The target is 5-formyltetrahydrofolate cyclo-ligase from Brevibacterium.

Target sequence: MNTGEAVPKAQLRADVRARRASHLEAPDTARRTAQDALTAQVSALVDARQPAVVVGYASLPGEPSLDTALERLIDARVPVLLPTTRKGEPLLLGQVTGPLDELPRGTWDIREPHYPLTTPEALADSPAHGTFLVLVPGLAYDAHGVRLGNGGGFYDRTFGPQGLLADTRHAALRARLEFVGVCWDAERTGTLPRADWDLAVGSVLTETGLHTVSSTT

Starting nanobody, numbered sequentially along the chain: QVQLQESGGGLVQAGGSLRLSCTYSGQTFDIYAMGWFRQAPGKERETVATILRKNGKTQYADAVKGRFTISRDNAKDTVYLEMNSLKPEDTAVYYCASAYLGGGIPAFENWGQGTQVTVSS

Predicted complex (target, then binder):
Amino acid sequence: MNTGEAVPKAQLRADVRARRASHLEAPDTARRTAQDALTAQVSALVDARQPAVVVGYASLPGEPSLDTALERLIDARVPVLLPTTRKGEPLLLGQVTGPLDELPRGTWDIREPHYPLTTPEALADSPAHGTFLVLVPGLAYDAHGVRLGNGGGFYDRTFGPQGLLADTRHAALRARLEFVGVCWDAERTGTLPRADWDLAVGSVLTETGLHTVSSTT
Amino acid sequence: QVQLQESGGGLVQAGGSLRLSCTYSGQTFDIYAMGWFRQAPGKERETVATILRKNGKTQYADAVKGRFTISRDNAKDTVYLEMNSLKPEDTAVYYCASAYLGGGIPAFENWGQGTQVTVSS
């Protein structure tokens, strides 16, 4: 990736999508090994954090998959929430308790929780103590935790500095949030542009481990 | 990236039929879904029908269910919209669009130039 030049977000998205899609057309032992390593990294992160709840995502083809890790957490009785969407609105979240392949599928053929609630309601239903560990999908992340998303804005409208949980009524819930971006290691990139409303993450998890973002104030 | 070209629009009497075609070229393996959309004068663009590339799952707007059929021919890189029992309220510019994998929830980001459909009574 050429880190010394400004590249429009649309071109960066296209490049990452093309790389991810190329691994879907044939068996790929290296991708399977990376996927197994990512699963181990998710499990290790959850063990280290002991969160009250994990907010995951139902991975799309080519995304780093959380499926195996989330199912292990469900089996271990760690609360797992998955998102669902309505166009232009903040995410809804619902707890999942069984095999992810048995979940209903929405318009995009994305697995969805049975009983979604608003994000504040779902988080308030969670255990009273511990963090809310939010695993945030992204196409790329930079060293400062800036996320290149799919352009729909759902995570920003929910969790960003001007999103739903920025309301002072949710301050207690917001204080418990920890955001960890998820991407393949090669998708950690040079400086990305950030608007004031964009969600940024405190660390990035890849198949190679947890990468804490640089903070220079 | 992917270039989209619609064809098949025109003037048709109410109750008639049209078949729209959308050919796409370029880098196509990262396409997740194709869709047909329409925009009547003074109105917002609306979804008509969508089709997932791999499994062919379709969705339709309520206003067109039972009258319109979206289909694909992956060998020809073409998506079709068969429109039957056309009504004057189907009059609009019809757009083909593609949605892509990765980075969260797919969004239709790439659009054709559109083809006019006019249904006269």
């Amino acid at each position: 990736m050429n880190t010394g030049e400004a590249v429009p977000k649309a071109q960066l998205r296209a490049d990452v999508r093309a790389r991810r899609a190329s691994h879907l057309e044939a068996p790929d032992t290296a991708r399977r090994t990376a996927q197994d390593a990512l699963t181990a990294q998710v499990s290790a992160l959850v063990d280290a954090r002991q969160p009250a709840v994990v907010v995951g995502y139902a991975s799309l083809p080519g995304e780093p998959s959380l499926d195996t890790a989330l199912e292990r957490l469900i089996d271990a009785r760690v609360p797992v929430l998955l998102p669902t969407t309505r166009k232009g609105e903040p995410l809804l979240l619902g707890q999942v308790t069984g095999p992810l392949d048995e979940l209903p599928r929405g318009t995009w053929d994305i697995r969805e929780p049975h009983y979604p609630l608003t994000t504040p309601e779902a988080l308030a239903d969670s255990p009273a103590h511990g963090t809310f560990l939010v695993l945030v999908p992204g196409l790329a992340y930079d060293a400062h935790g800036v996320r290149l998303g799919n352009g729909g804005g759902f995570y920003d409208r929910t969790f960003g500095p001007q999103g739903l949980l920025a309301d002072t009524r949710h301050a207690a819930l917001r204080a418990r949030l920890e955001f960890v971006g998820v991407c393949w290691d090669a998708e950690r990139t040079g400086t990305l542009p950030r608007a004031d409303w964009d969600l940024a993450v405190g660390s990035v998890l890849t198949e190679t481990g947890l990468h804490t973002v640089s903070s220079t104030t | 990236q992917v270039q989209l070209q619609e064809s098949g629009g025109g003037l048709v009497q109410a109750g008639g039929s049209l078949r729209l075609s959308c050919t796409y070229s370029g880098q196509t393996f990262d396409i997740y879904a194709m869709g047909w959309f329409r925009q009547a004068p003074g109105k917002e663009r609306e979804t008509v029908a969508t089709i997932l590339r791999k499994n062919g799952k379709t969705q339709y707007a309520d206003a067109v269910k039972g009258r319109f059929t979206i289909s694909r021919d992956n060998a020809k890189d073409t998506v079709y919209l068969e429109m039957n029992s056309l009504k004057p309220e189907d009059t609009a510019v019809y757009y083909c669009a593609s949605a892509y994998l990765g980075g969260g929830i797919p969004a239709f980001e790439n659009w054709g130039q559109g083809t006019q459909v006019t249904v006269s009574s």

All structures and shifts in binding described here come from computation, not experiment.

## Mutant 1: G104P

What happens when Gly104, in the binder's CDR3 loop, becomes a rigid proline?

Prediction: The modelled interaction gets weaker. Neither the starting design nor the mutant is placed reliably on the target, so contacts cannot explain the difference.

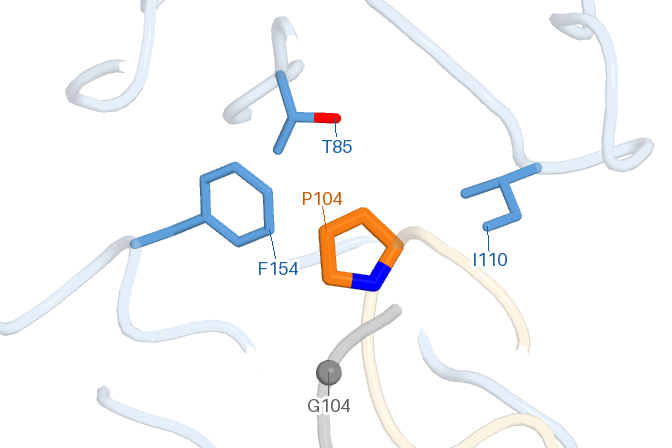
G104P, overlaid on the new pose, with the old residue gray, the new one orange and target Thr85, Ile110 and Phe154 blue. Throughout, dashed lines are the polar contacts of just the one model drawn; only those that persist from model to model count as bonds in the text.

## Mutant 2: P106N

How does polar asparagine fare in place of CDR3's Pro106?

Prediction: It weakens the modelled interaction. The binding position remains uncertain, leaving no dependable contacts to compare.

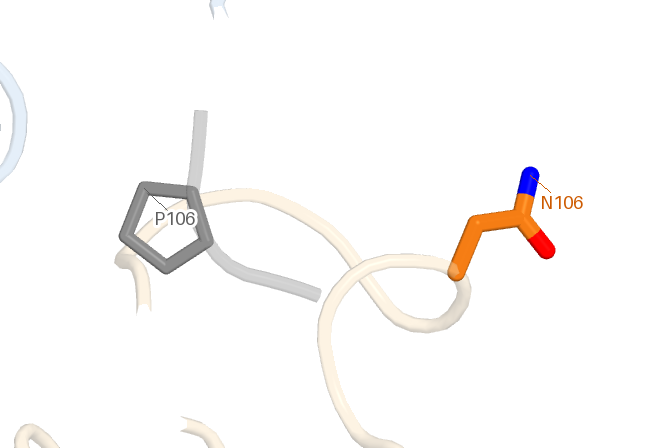
P106N in overlay, with no target residue near enough to draw.

## Mutant 3: G103R

What does a long, positively charged arginine do at binder position 103 in CDR3?

Prediction: A weaker modelled interaction results. With no trustworthy pose before or after, the cause is unclear.

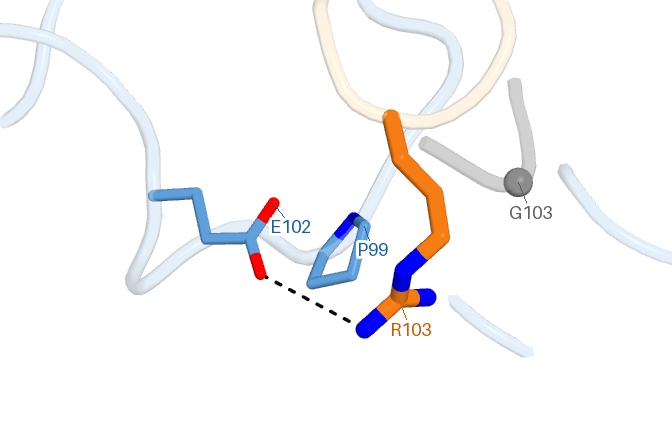
G103R in overlay, with target Pro99 and Glu102.

## Mutant 4: G104K

What if the binder's Gly104 takes on a positive charge as lysine?

Prediction: The modelled interaction is weaker. Like proline, lysine restricts the backbone more than glycine does, but the placement is too uncertain to establish a reason.

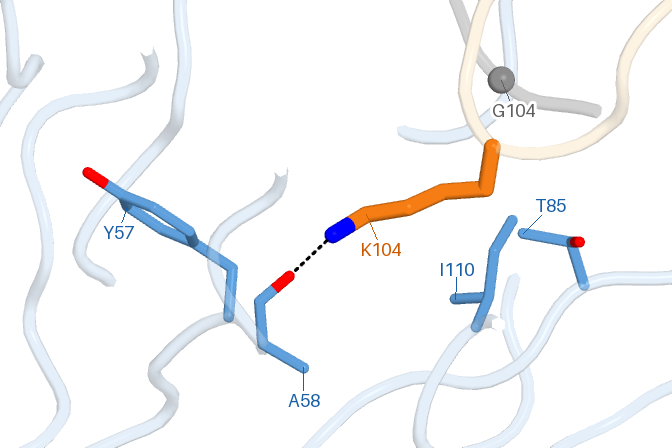
G104K in overlay, with target Tyr57, Ala58, Thr85 and Ile110.

## Mutant 5: G103Q

How does uncharged glutamine compare with the binder's Gly103?

Prediction: Glutamine makes the modelled interaction weaker. Again no reliable pose explains why, and the starting design remains the parent sequence.

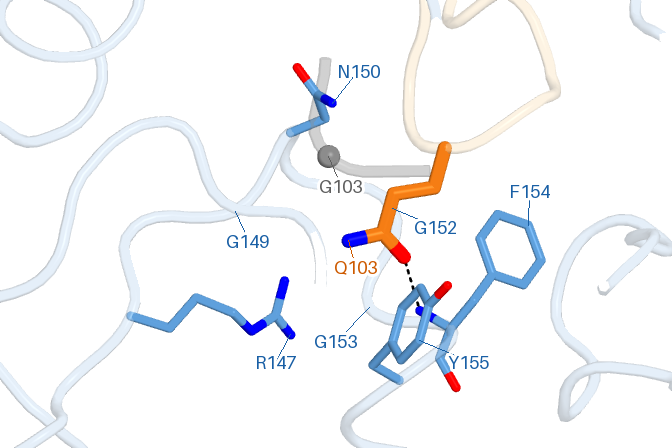
G103Q in overlay, with target residues including Arg147, Asn150 and Phe154.

## Mutant 6: P106V

What follows from replacing the binder's Pro106 with small, hydrophobic valine?

Prediction: The modelled interaction gets much stronger. Where the parent sequence has no settled pose, the mutant has one, with Val106 against target Trp108. Valine plausibly frees the loop from proline's constraint while offering the indole ring a nonpolar surface, which asparagine does not. This mutant becomes the parent sequence.

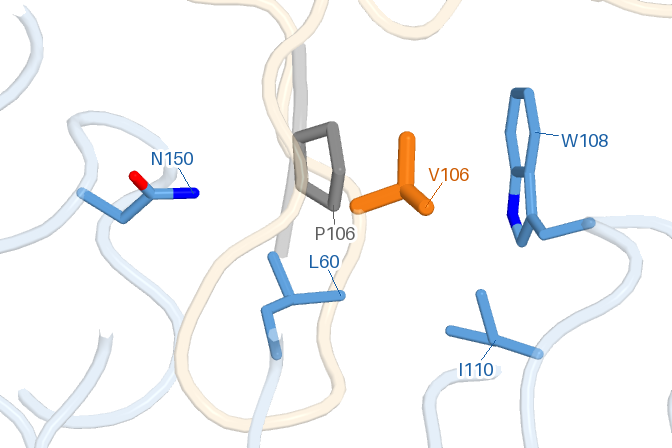
P106V with target Leu60, Trp108, Ile110 and Asn150.

## Mutant 7: A107D

What is the effect of turning CDR3's Ala107 into negatively charged aspartate?

Prediction: The modelled interaction becomes far weaker. Alanine only grazes target Asn150, Gly151 and Gly152. Aspartate presses against Asn150 and Gly152, and binder Glu109 loses its salt bridge to target Arg13. A carboxylate may be costly to bury against this uncharged loop, so alanine stays.

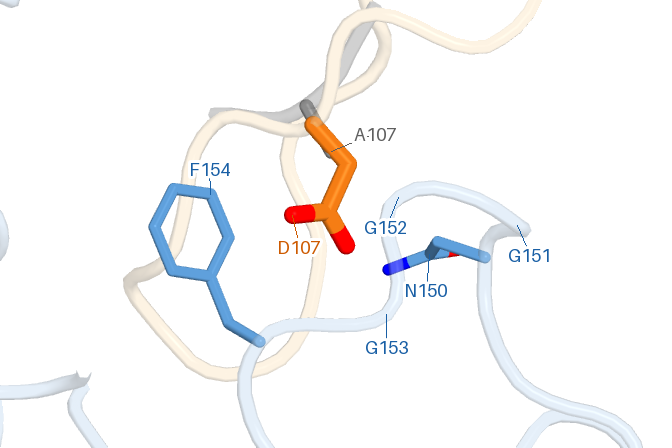
A107D with the target stretch from Asn150 to Phe154.

## Mutant 8: L52G

How does the binder respond when CDR2's Leu52 is cut back to glycine?

Prediction: Its modelled interaction weakens. Leucine rests on target Trp108, whereas glycine makes no lasting contact. The binder shifts: its Tyr100 and Leu101 reach target Asn150 and Trp108, respectively, but its Gln27 and Phe29 lose contacts with the target helix at Ala14, Ala18 and Ala21. Leucine probably helps anchor the pose, and it is kept.

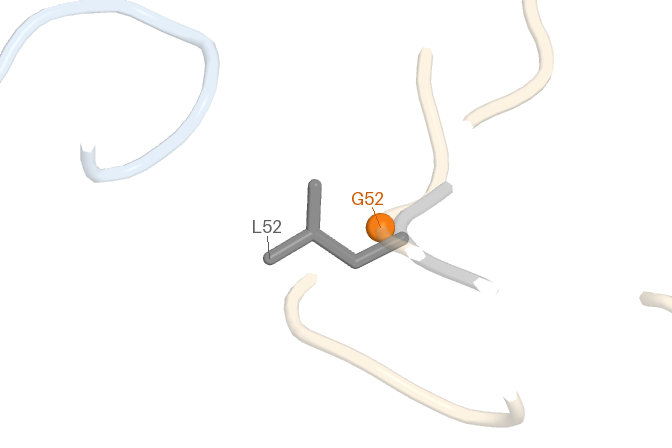
L52G in overlay, with no target residue within drawing range.

## Mutant 9: G103N

With Val106 present, what does asparagine do in place of the binder's Gly103?

Prediction: The modelled interaction gets much weaker, and the change is dropped. Glycine's backbone hydrogen-bonds to target Glu63, while the mutant has no reliable pose. Since arginine and glutamine also lose ground, this position may need glycine's small size or backbone freedom.

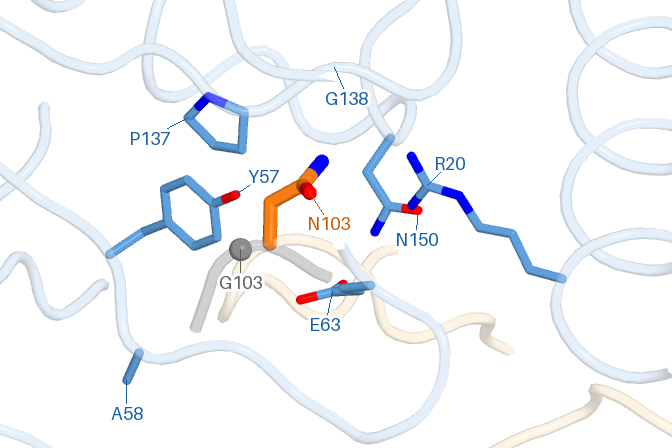
G103N with target residues including Tyr57, Glu63 and Asn150.

## Mutant 10: L101Q

What happens if CDR3's Leu101 gives way to polar glutamine?

Prediction: The modelled interaction is essentially unchanged. Leucine touches target Leu60 and Ile110, and glutamine keeps only Leu60. Binder Val106 picks up Ile110, perhaps offsetting the loss. The parent sequence retains leucine.

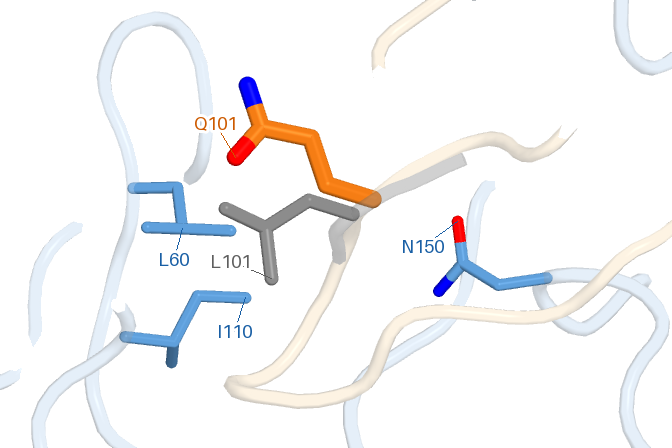
L101Q with target Leu60, Ile110 and Asn150.

## Mutant 11: G102T

What comes of putting threonine in place of CDR3's Gly102?

Prediction: The modelled interaction grows stronger. Glycine merely brushes target Leu60, Glu63 and Asn150, but threonine hydrogen-bonds to Arg17 and sits against Leu139 and Asn150, apparently filling spare room. Binder Ala107 and Glu109 also settle against target Asn150, although Glu109 gives up its salt bridge to target Arg13. The change joins the parent sequence.

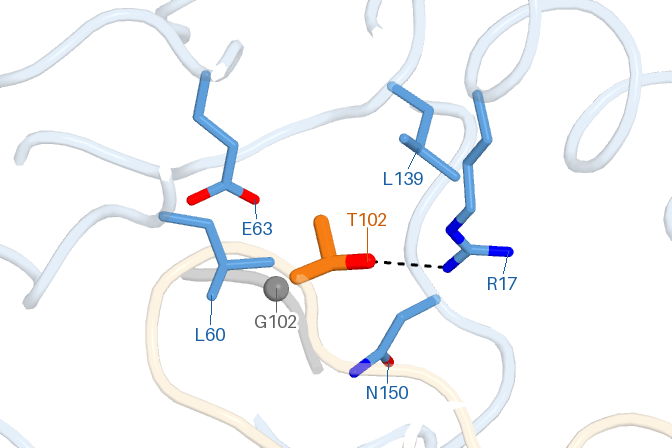
G102T with target Arg17, Leu60, Glu63, Leu139 and Asn150.

## Mutant 12: V106P

With Thr102 in place, what if the binder's Val106 returns to proline?

Prediction: The modelled interaction weakens sharply, so valine stays. Both residues contact target Trp108, and the differences lie elsewhere. Binder Gln1, Gln27 and Tyr32 lose hydrogen bonds to the target backbone at Gln11, Ala14 and Asp109, though binder Lys57 gains a salt bridge to Asp109. Proline may reshape the loop enough to disturb how the whole nanobody sits.

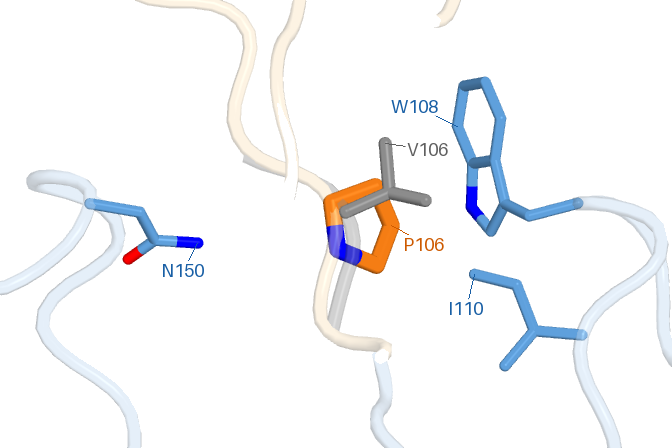
V106P with target Trp108, Ile110 and Asn150.

## Mutant 13: L101V

How does the shorter valine compare with the binder's Leu101?

Prediction: Valine gives a stronger modelled interaction. It keeps leucine's contacts with target Leu60 and Ile110, while binder Thr102 newly reaches target Pro137 and Gly138. Binder Thr47 loses a hydrogen bond to target Lys87, and binder Ile105 leaves target Tyr155. A compact hydrophobic residue may let the loop seat more snugly. The change is carried forward.

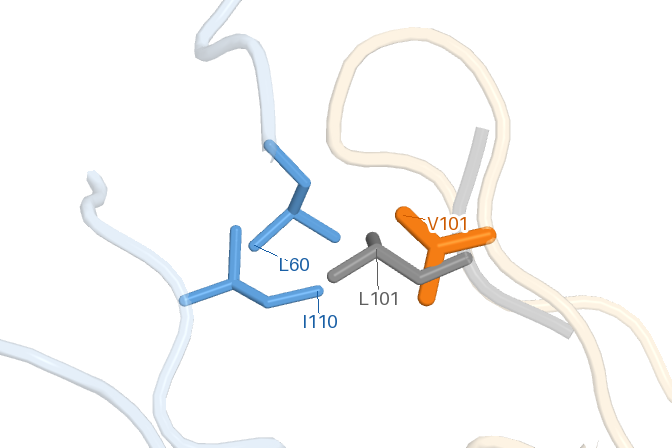
L101V with target Leu60 and Ile110.

## Mutant 14: Y100E

What does exchanging CDR3's aromatic Tyr100 for acidic glutamate do?

Prediction: It leaves the modelled interaction weaker. Both side chains lie against target Arg17, and glutamate forms no salt bridge despite its complementary charge. Binder Tyr32 and Val101 gain contacts, but packing is lost between binder Gln1, Phe29 and Thr102 and target Ala10, Arg17 and Pro137, respectively. Tyrosine's broad ring may support the arginine better, and it is retained.

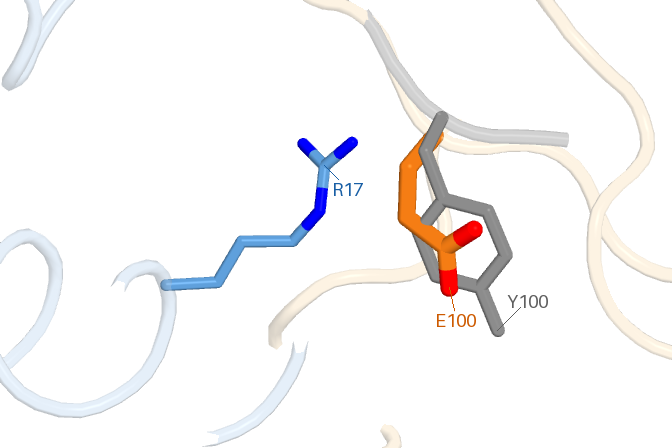
Y100E with target Arg17.

## Mutant 15: T102S

What if the binder's Thr102 sheds a methyl group to become serine?

Prediction: The modelled interaction stays about the same. Serine keeps the contact with target Asn150 but lacks the hydrogen bond to Arg17 and the packing against Pro137, Gly138 and Leu139. Those extra contacts therefore seem dispensable, and the shared one may matter more. Threonine remains in the parent sequence.

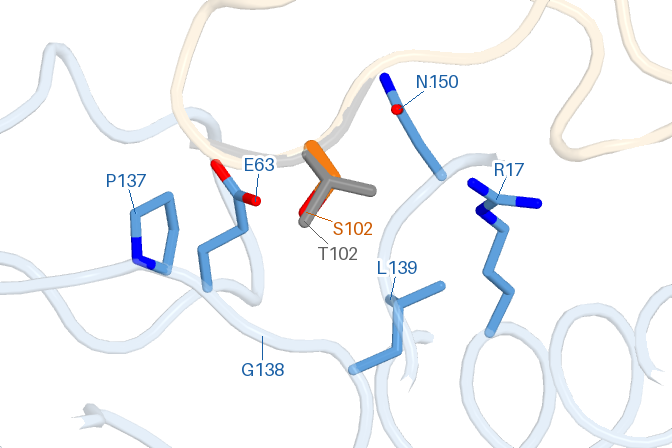
T102S with target Arg17, Glu63, Pro137, Gly138, Leu139 and Asn150.

## What the predictions favor

The best design is mutant 13, which combines L101V, G102T and P106V. It has a well-defined computed pose and a far stronger modelled interaction than the starting design.

Final sequence: QVQLQESGGGLVQAGGSLRLSCTYSGQTFDIYAMGWFRQAPGKERETVATILRKNGKTQYADAVKGRFTISRDNAKDTVYLEMNSLKPEDTAVYYCASAYVTGGIVAFENWGQGTQVTVSS

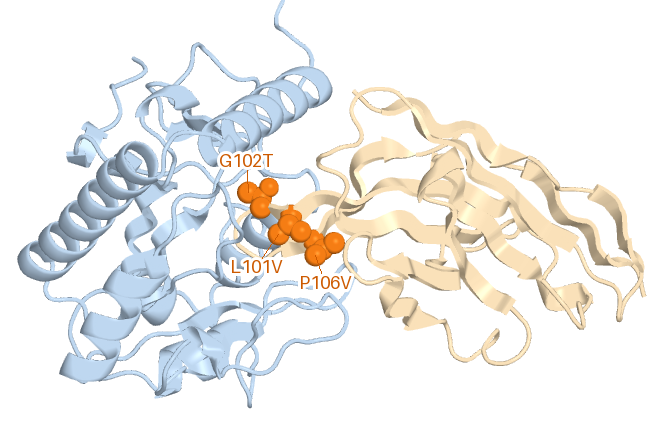
The final complex, with the target pale blue, the binder pale orange and the changed side chains as orange spheres.

The predictions favor a binder that surrounds target Trp108 with largely nonpolar surfaces, here from Ala33, Thr50, Leu52, Val106 and Phe108. Valine at 106 brings the largest gain. Target Leu60 and Ile110 suit the binder's Tyr32 and compact Val101, while target Arg17 is met by the binder's aromatic Phe29 and Tyr100 and a salt bridge from Glu109.

In the middle of CDR3, the predictions prefer threonine or serine at 102, against target Asn150. They also favor keeping Gly103 and Gly104, whose backbones hydrogen-bond to target Glu63 and Ala58, although the comparisons at 104 rest on uncertain poses. The binder changes to avoid are proline or asparagine at 106, larger residues at 103, aspartate at 107, glutamate at 100 and removal of the Leu52 side chain.